# Designing a minibinder against a YbaK domain protein

The target is a bacterial YbaK/aminoacyl-tRNA synthetase-associated domain-containing protein, possibly a single domain of it.

Target sequence: MKTLVMETESKKPILVLMHGDCEVSTRQLARLMGVKHITPCEVEVAQKHTGYQVGGISPFGTRRQMPVYAESSLFQLSRIYINGGKRGFLVEIDPNNLREVLNVTEVEVALQASP

Starting binder, 63 residues: MTEAEKESKRTVIGLHKIIISNYQDILRDDPMVTEENAALARQTIRQSKRKVKELQAILAANA

Computed backbone of the complex, before any changes:
């Protein structure tokens, strides 16, 4: 699982929780949120918002508290690995632990990598 | 309560402890934290500590 930092056209930051091998449908996410567009944050912006380094971003305890959107198919897995707050620090959790600890909005925005 | 359910609650406690530690570190060490983010961090610490206490009580009752 990966944690992505994205922003709206008005630079409002959000977190997106996604399968490591999937991309985010930014068009679908923007539609669901009622905003014009969603784009990935630049590396420096993402690090500023989260307080983490890219490659070690955790959704837990981010410097700026942001809305969290989680790909709903993550919850079909029995176990996931999520970053605990630094590179190489992974925590194995039940996906339902995300619901219990974070206020997530479940969304269907996963795109498989195009052949 | 199953052993899997108990393990899940222990994991949730651990995640809350990570959250508490991170926000305590920010409040102590980050000179750029805004007053608004500091207030949110303090509120989140209180909420996470309450959840830890609740989950610990549930585990103790089902020991």
């Amino acid at each position: 699982m990966k944690t992505l930092v994205m922003e709206t056209e008005s630079k409002k930051p959000i977190l997106v929780l996604m399968h490591g091998d999937c991309e985010v449908s930014t068009r679908q996410l923007a539609r669901l949120m009622g905003v014009k567009h969603i784009t990935p944050c630049e590396v420096e912006v993402a690090q500023k918002h989260t307080g983490y380094q890219v490659g070690g971003i955790s959704p837990f305890g981010t410097r700026r508290q942001m809305p969290v959107y989680a790909e709903s198919s993550l919850f079909q897995l029995s176990r996931i690995y999520i970053n605990g707050g630094k590179r190489g620090f992974l925590v194995e959790i039940d996906p339902n632990n995300l619901r219990e600890v974070l206020n997530v909005t479940e969304v269907e925005v996963a795109l498989q990598a195009s052949p | 309560m199953t052993e899997a359910e108990k393990e899940s609650k222990r994991t949730v406690i651990g995640l809350h402890k990570i959250i508490i530690s991170n926000y305590q570190d920010i409040l102590r060490d980050d000179p750029m934290v805004t007053e608004e983010n500091a207030a949110l961090a303090r509120q989140t610490i209180r909420q996470s500590k309450r959840k830890v206490k609740e989950l610990q009580a549930i585990l103790a009752a089902n020991a």

The target's site combines a hydrophobic patch (Phe60, Ile93 and Val101, beside Asn97) with a polar loop running from Gly61 to Gln65. The binder meets it with two helices and their connecting loop.

Nothing here is measured: all structures and effects on binding are model predictions. Each mutant is compared with the parent sequence, meaning the best design so far.

## Mutant 1

Problem: What does phenylalanine in place of Leu15 do in the binder's first helix?

Solution: It brings a predicted loss. The ring keeps leucine's contacts with target Phe60 and Val101 and adds Ile82 and Ile93, so touching more of the patch need not mean fitting it better.

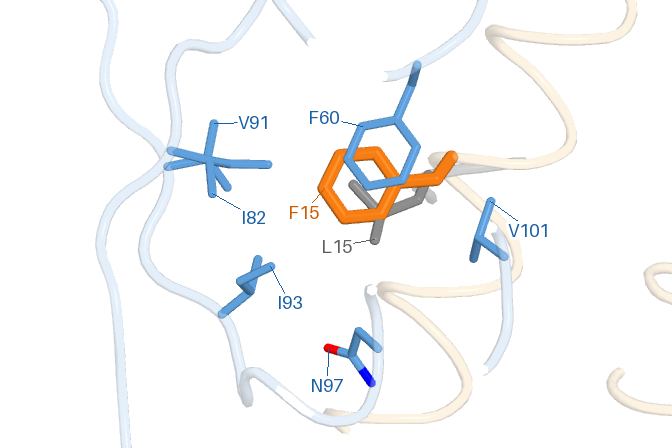
Phenylalanine (orange) in place of Leu15 (gray), with target residues including Phe60, Ile82, Ile93 and Val101 in blue. Dashes in these pictures mark polar contacts in a single prediction; the text goes by what most predictions agree on, which may be fewer bonds.

## Mutant 2

Problem: How does methionine in place of Leu40, in the second helix, fare?

Solution: It scores above the parent sequence and is kept. Both side chains rest against target Gln65. Elsewhere, binder Leu15 and Ile18 now reach target Ile93 and Phe89, respectively, suggesting that flexible methionine lets the binder settle differently.

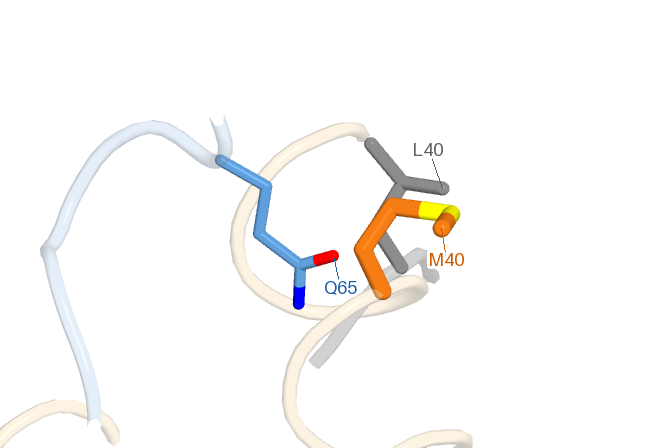
Methionine in place of Leu40, beside target Gln65.

## Mutant 3

Problem: What follows from isoleucine in place of Thr11, in the first helix?

Solution: The calculation disfavors it. Threonine touches target Ile93 and Asn97, while isoleucine retains only Ile93. A small, partly polar residue may better suit this edge of the patch.

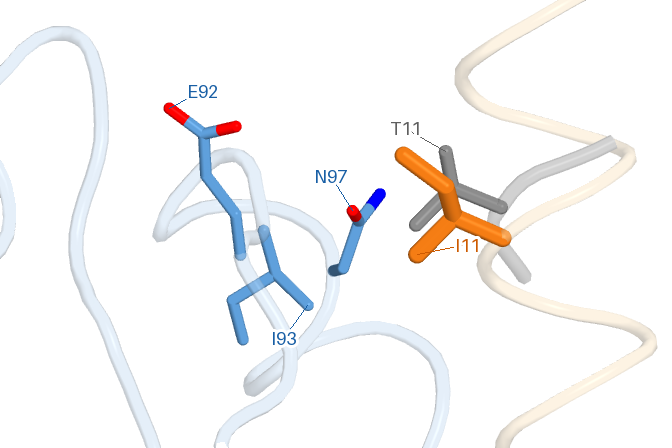
Isoleucine in place of Thr11, with target Glu92, Ile93 and Asn97.

## Mutant 4

Problem: What happens with lysine in place of Met32, in the binder's loop?

Solution: The mutant is inferior by the score. Methionine lies against target Lys48 and Arg63, whereas lysine only grazes Arg63, probably because like charges repel.

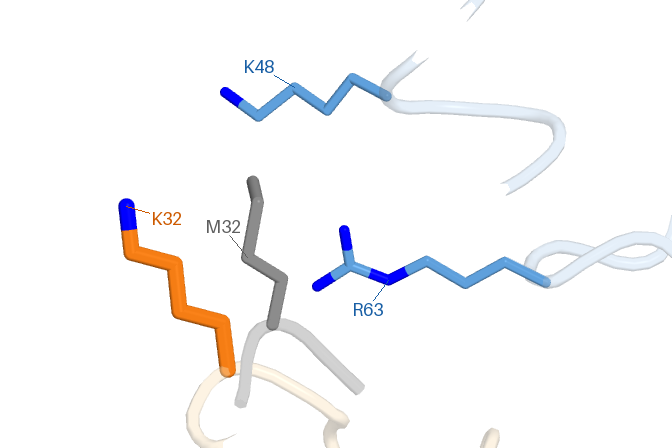
Lysine in place of Met32, with target Lys48 and Arg63.

## Mutant 5

Problem: How does the binder's loop respond to isoleucine in place of Val33?

Solution: The score is about level, and the parent sequence stays. Either residue merely brushes target Arg63. New packing of binder Asn22 against target Tyr52, and binder Ile26 against target Thr62, brings no evident benefit.

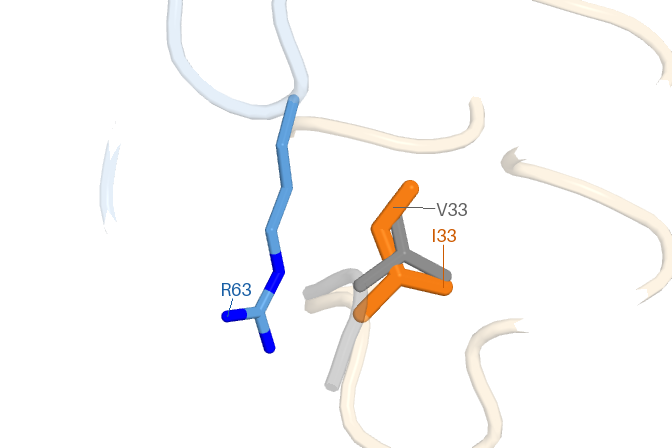
Isoleucine in place of Val33, near target Arg63.

## Mutant 6

Problem: What about glutamate in place of Val33?

Solution: This scores below the parent sequence. Valine's faint contact with target Arg63 disappears, and glutamate finds no stable partner. It may be poorly placed to use that positive charge.

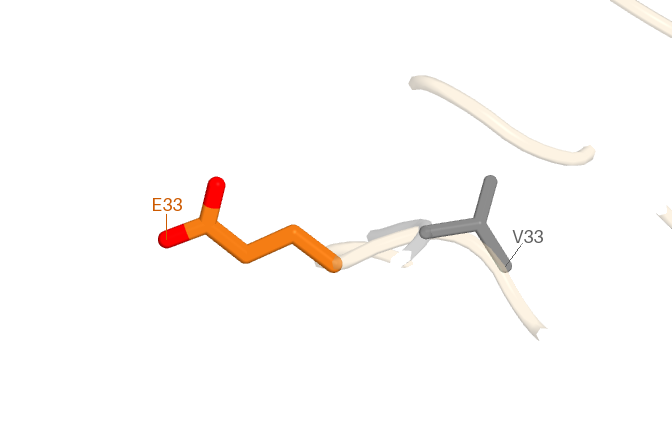
Glutamate in place of Val33, with the old binder overlaid on the new pose and no target residue near enough to draw.

## Mutant 7

Problem: What is the effect of phenylalanine in place of Tyr23, in the first helix?

Solution: A loss is predicted. The ring still meets target Gly61 and now lies against Thr62, but tyrosine's hydrogen bonds to the Thr62 backbone and Gln65 vanish. The missing hydroxyl is a likely cause, although binder Asn22 also changes partners.

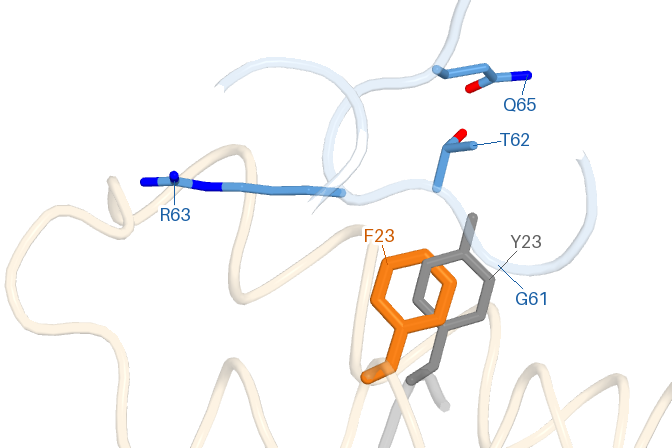
Phenylalanine in place of Tyr23, with target Gly61, Thr62, Arg63 and Gln65.

## Mutant 8

Problem: How do glutamate in place of Met32, in the loop, and histidine in place of Ala41, in the second helix, fare together?

Solution: The calculation favors the pair, and both carry forward. Glutamate trades methionine's packing for a salt bridge with target Arg63. Where alanine hardly reaches target Gln65, histidine packs against it and hydrogen-bonds to both it and the Arg63 backbone. Either substitution, or both, could be responsible.

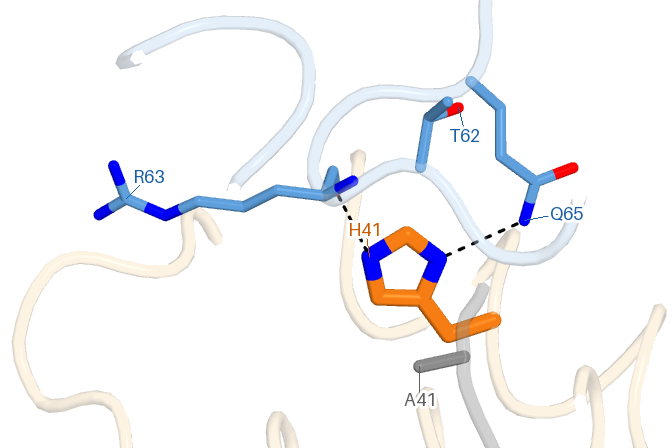
Histidine in place of Ala41, with target Thr62, Arg63 and Gln65.

## Mutant 9

Problem: What does methionine in place of Leu15 do in the first helix?

Solution: It produces a large predicted loss. Methionine adds target Ile93 and Asn97 to leucine's Phe60 and Val101, while binder Asn22 loses its hydrogen bond to the target's Gly61 backbone. These contacts hardly explain so steep a drop.

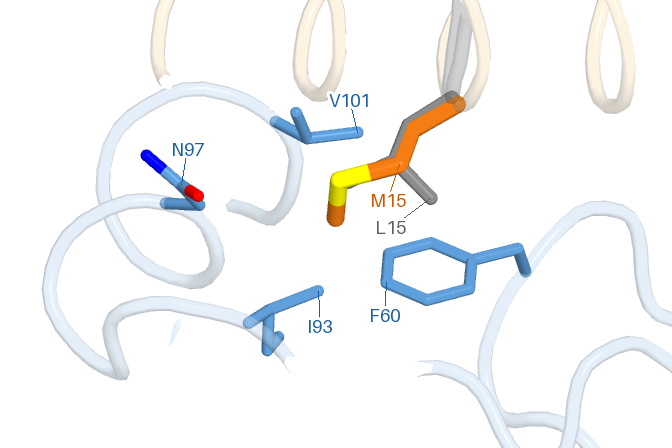
Methionine in place of Leu15, with target Phe60, Ile93, Asn97 and Val101.

## Mutant 10

Problem: How does glutamine in place of Met40, in the second helix, compare?

Solution: The calculation has no clear preference, so methionine stays. Packing against target Gln65 goes, but the hydrogen bond to it survives, coming as it does from the binder's backbone.

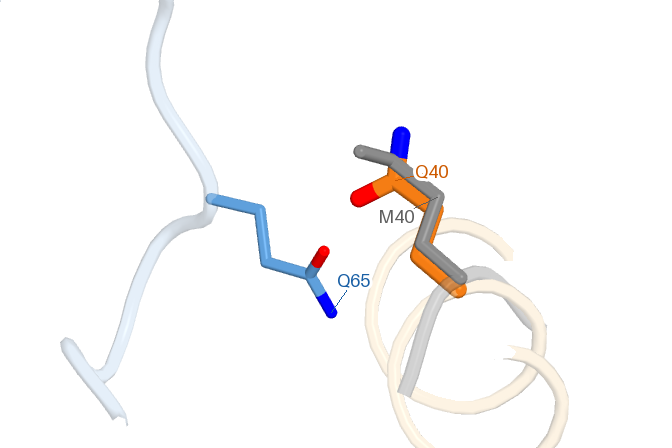
Glutamine in place of Met40, beside target Gln65.

## Mutant 11

Problem: What comes of threonine in place of Ser8, early in the first helix?

Solution: The mutant scores far below the parent sequence. Serine hydrogen-bonds to target Asn97, while threonine only skims Arg79, Asp94 and Asn97. Binder Val12 also leaves target Glu100. The added methyl group may turn the hydroxyl away from its partner.

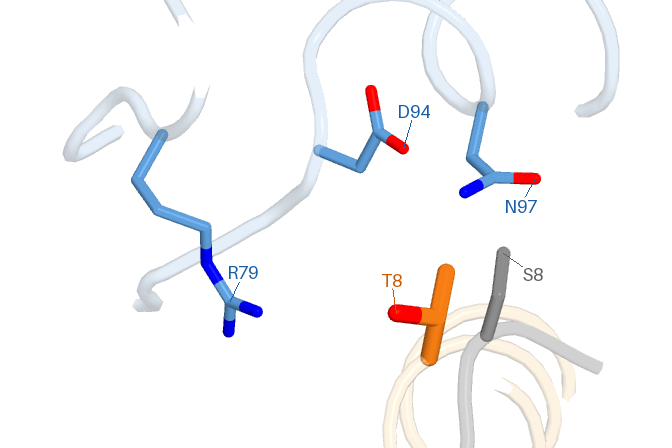
Threonine in place of Ser8, with target Arg79, Asp94 and Asn97.

## Mutant 12

Problem: How does the first helix respond to tryptophan in place of Tyr23?

Solution: The calculation strongly disfavors it. Tryptophan keeps a hydrogen bond to the target's Thr62 backbone and adds Gly61, but binder Asn22 loses its bond there, and binder His41 parts from target Gln65. The larger ring plausibly displaces its neighbours.

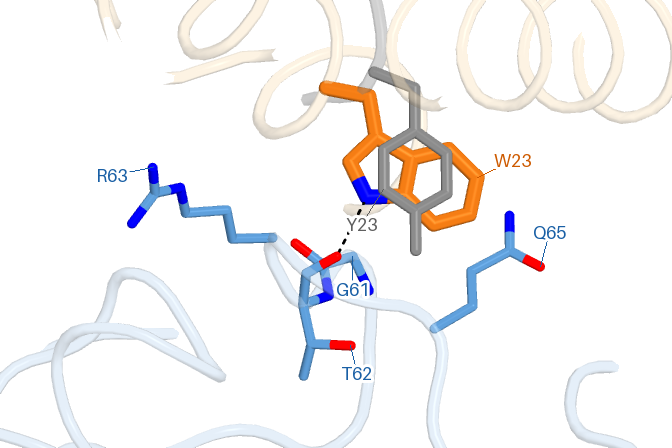
Tryptophan in place of Tyr23, with target Gly61, Thr62, Arg63 and Gln65.

## Mutant 13

Problem: What do glutamine in place of His41 and tyrosine in place of Thr44 do in the second helix?

Solution: Together they are inferior by the score. Glutamine still bonds to the target's Arg63 backbone and tyrosine leans on Gln65, but both positions lose their hydrogen bonds to Gln65. That may be the cost, though neither substitution is tested alone.

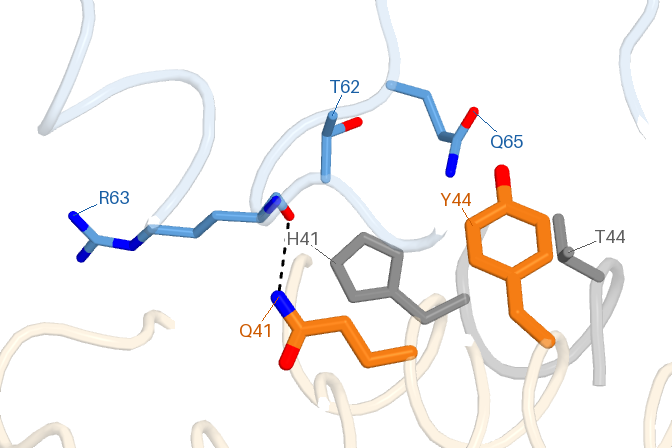
Glutamine in place of His41 and tyrosine in place of Thr44, with target Thr62, Arg63 and Gln65.

## Mutant 14

Problem: What happens with glutamine in place of Ser8, in the first helix?

Solution: Little change is predicted, and serine remains. Glutamine gives up the hydrogen bond to target Asn97 but bonds to the Asp94 backbone and touches Ile93 and Asp94, apparently an even exchange.

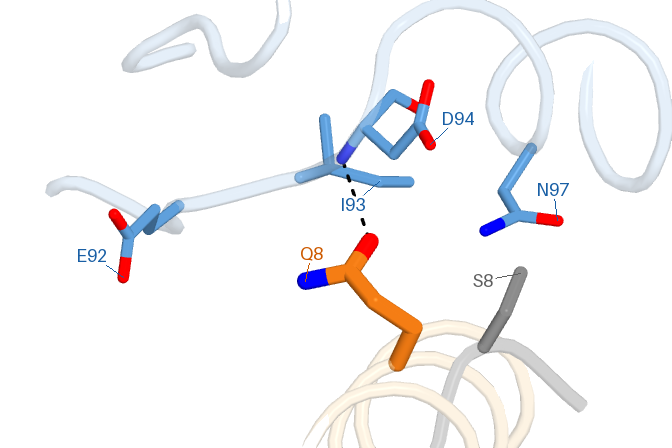
Glutamine in place of Ser8, with target Glu92, Ile93, Asp94 and Asn97.

## Mutant 15

Problem: How does arginine in place of Ile19, in the first helix, fare?

Solution: It gives a predicted gain and joins the parent sequence. Arginine preserves the packing against target Phe60 and adds a hydrogen bond to the Val101 backbone, so its long stem and polar tip both seem useful. Binder Thr11 and Leu15 gain packing around target Asn97, although binder Asn22 and Tyr23 lose hydrogen bonds.

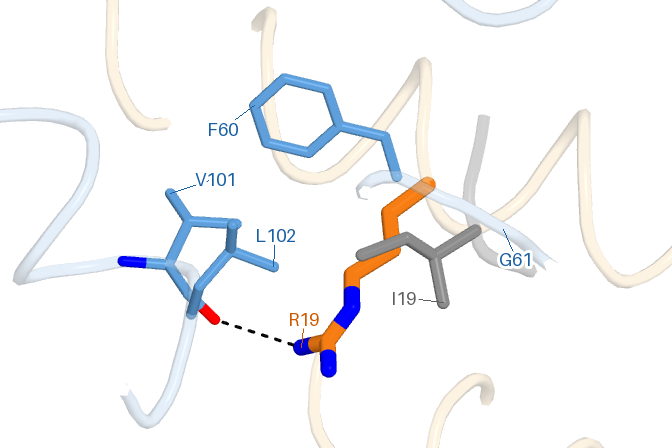
Arginine in place of Ile19, with target Phe60, Gly61, Val101 and Leu102.

## Mutant 16

Problem: What follows from leucine in place of Asn22, in the first helix?

Solution: The mutant is superior by the score and becomes the parent sequence. Hydrogen bonds to the target backbone at Phe60 and Gly84 give way to packing against Phe60, Gly61 and Gly85. Asparagine's shifting partners in earlier mutants suggest its bonds are worth less than covering this surface. Binder Arg19 also moves its bond from target Val101 to the Phe60 backbone.

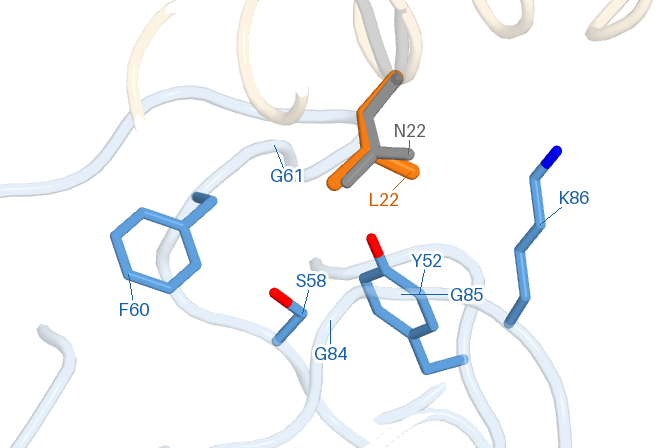
Leucine in place of Asn22, with target residues including Phe60, Gly61, Gly84 and Gly85.

## Mutant 17

Problem: What is the effect of asparagine in place of Arg19 and threonine in place of His41, one in each helix?

Solution: The pair scores below the parent sequence. Asparagine still touches target Phe60, but the backbone bond shifts to Gly61. Threonine hydrogen-bonds to target Gln65 yet lacks histidine's packing there and its bond to Arg63. Shorter reach at either position could be to blame.

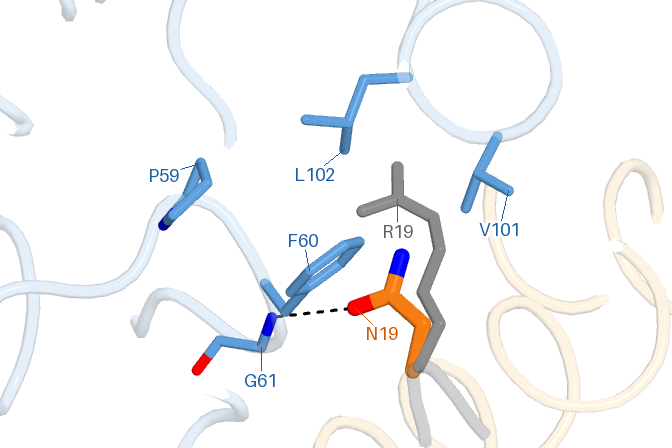
Asparagine in place of Arg19, with target residues including Phe60, Gly61 and Val101.

## Mutant 18

Problem: How does valine in place of Leu15, in the first helix, compare?

Solution: The two score about equally, and leucine stays. Valine loses target Ile93 and Asn97 but holds Phe60 and Val101. Binder Arg19 gains packing and a backbone bond at target Val101, perhaps compensating.

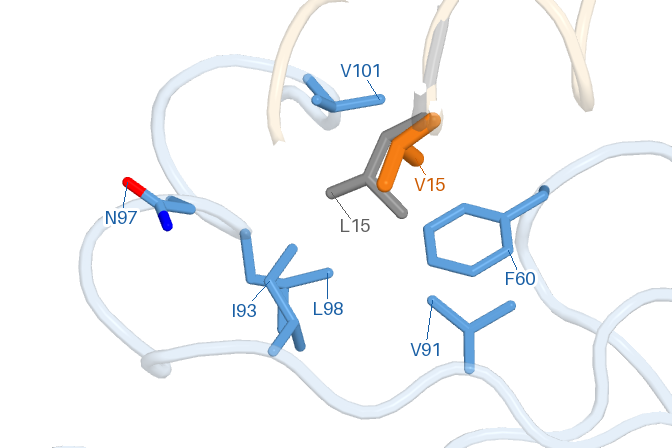
Valine in place of Leu15, with target residues including Phe60, Ile93, Asn97 and Val101.

## What this target wants

The best design carries Arg19, Leu22, Glu32, Met40 and His41. It scores far above the start, and its interface is predicted with confidence.

Final binder: MTEAEKESKRTVIGLHKIRISLYQDILRDDPEVTEENAAMHRQTIRQSKRKVKELQAILAANA

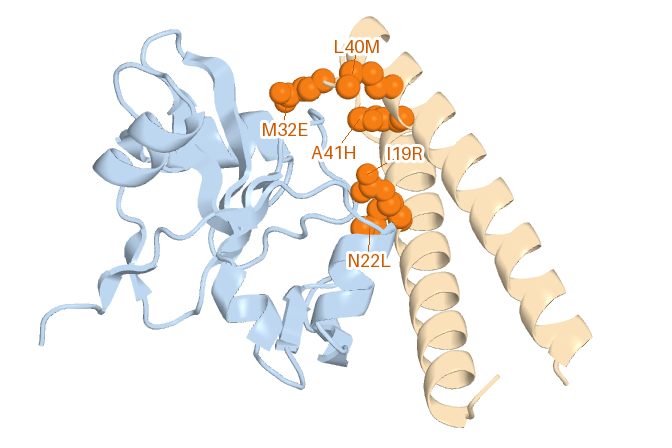
The final complex, with the target pale blue, the binder pale orange and side chains that differ from the start as orange spheres.

Around target Phe60, the predictions favor branched aliphatic residues on the binder: leucine or valine at position 15 and leucine at 22. Between them, arginine at 19 combines packing with a bond to the target backbone. Near target Asn97, they favor threonine at 11 and a residue able to hydrogen-bond at 8, either serine or glutamine.

Along the target's polar loop, the favored binder pairs Asp30 and Glu32 with target Arg63, and surrounds target Gln65 with Tyr23, His41, Thr44 and methionine or glutamine at 40. Support for Glu32, His41 and Thr44 comes only from paired substitutions, and Asp30 is never varied.

The predictions argue against lysine at 32, glutamate at 33, isoleucine at 11 and phenylalanine at 15 or 23, and most strongly against threonine at 8, methionine at 15 and tryptophan at 23.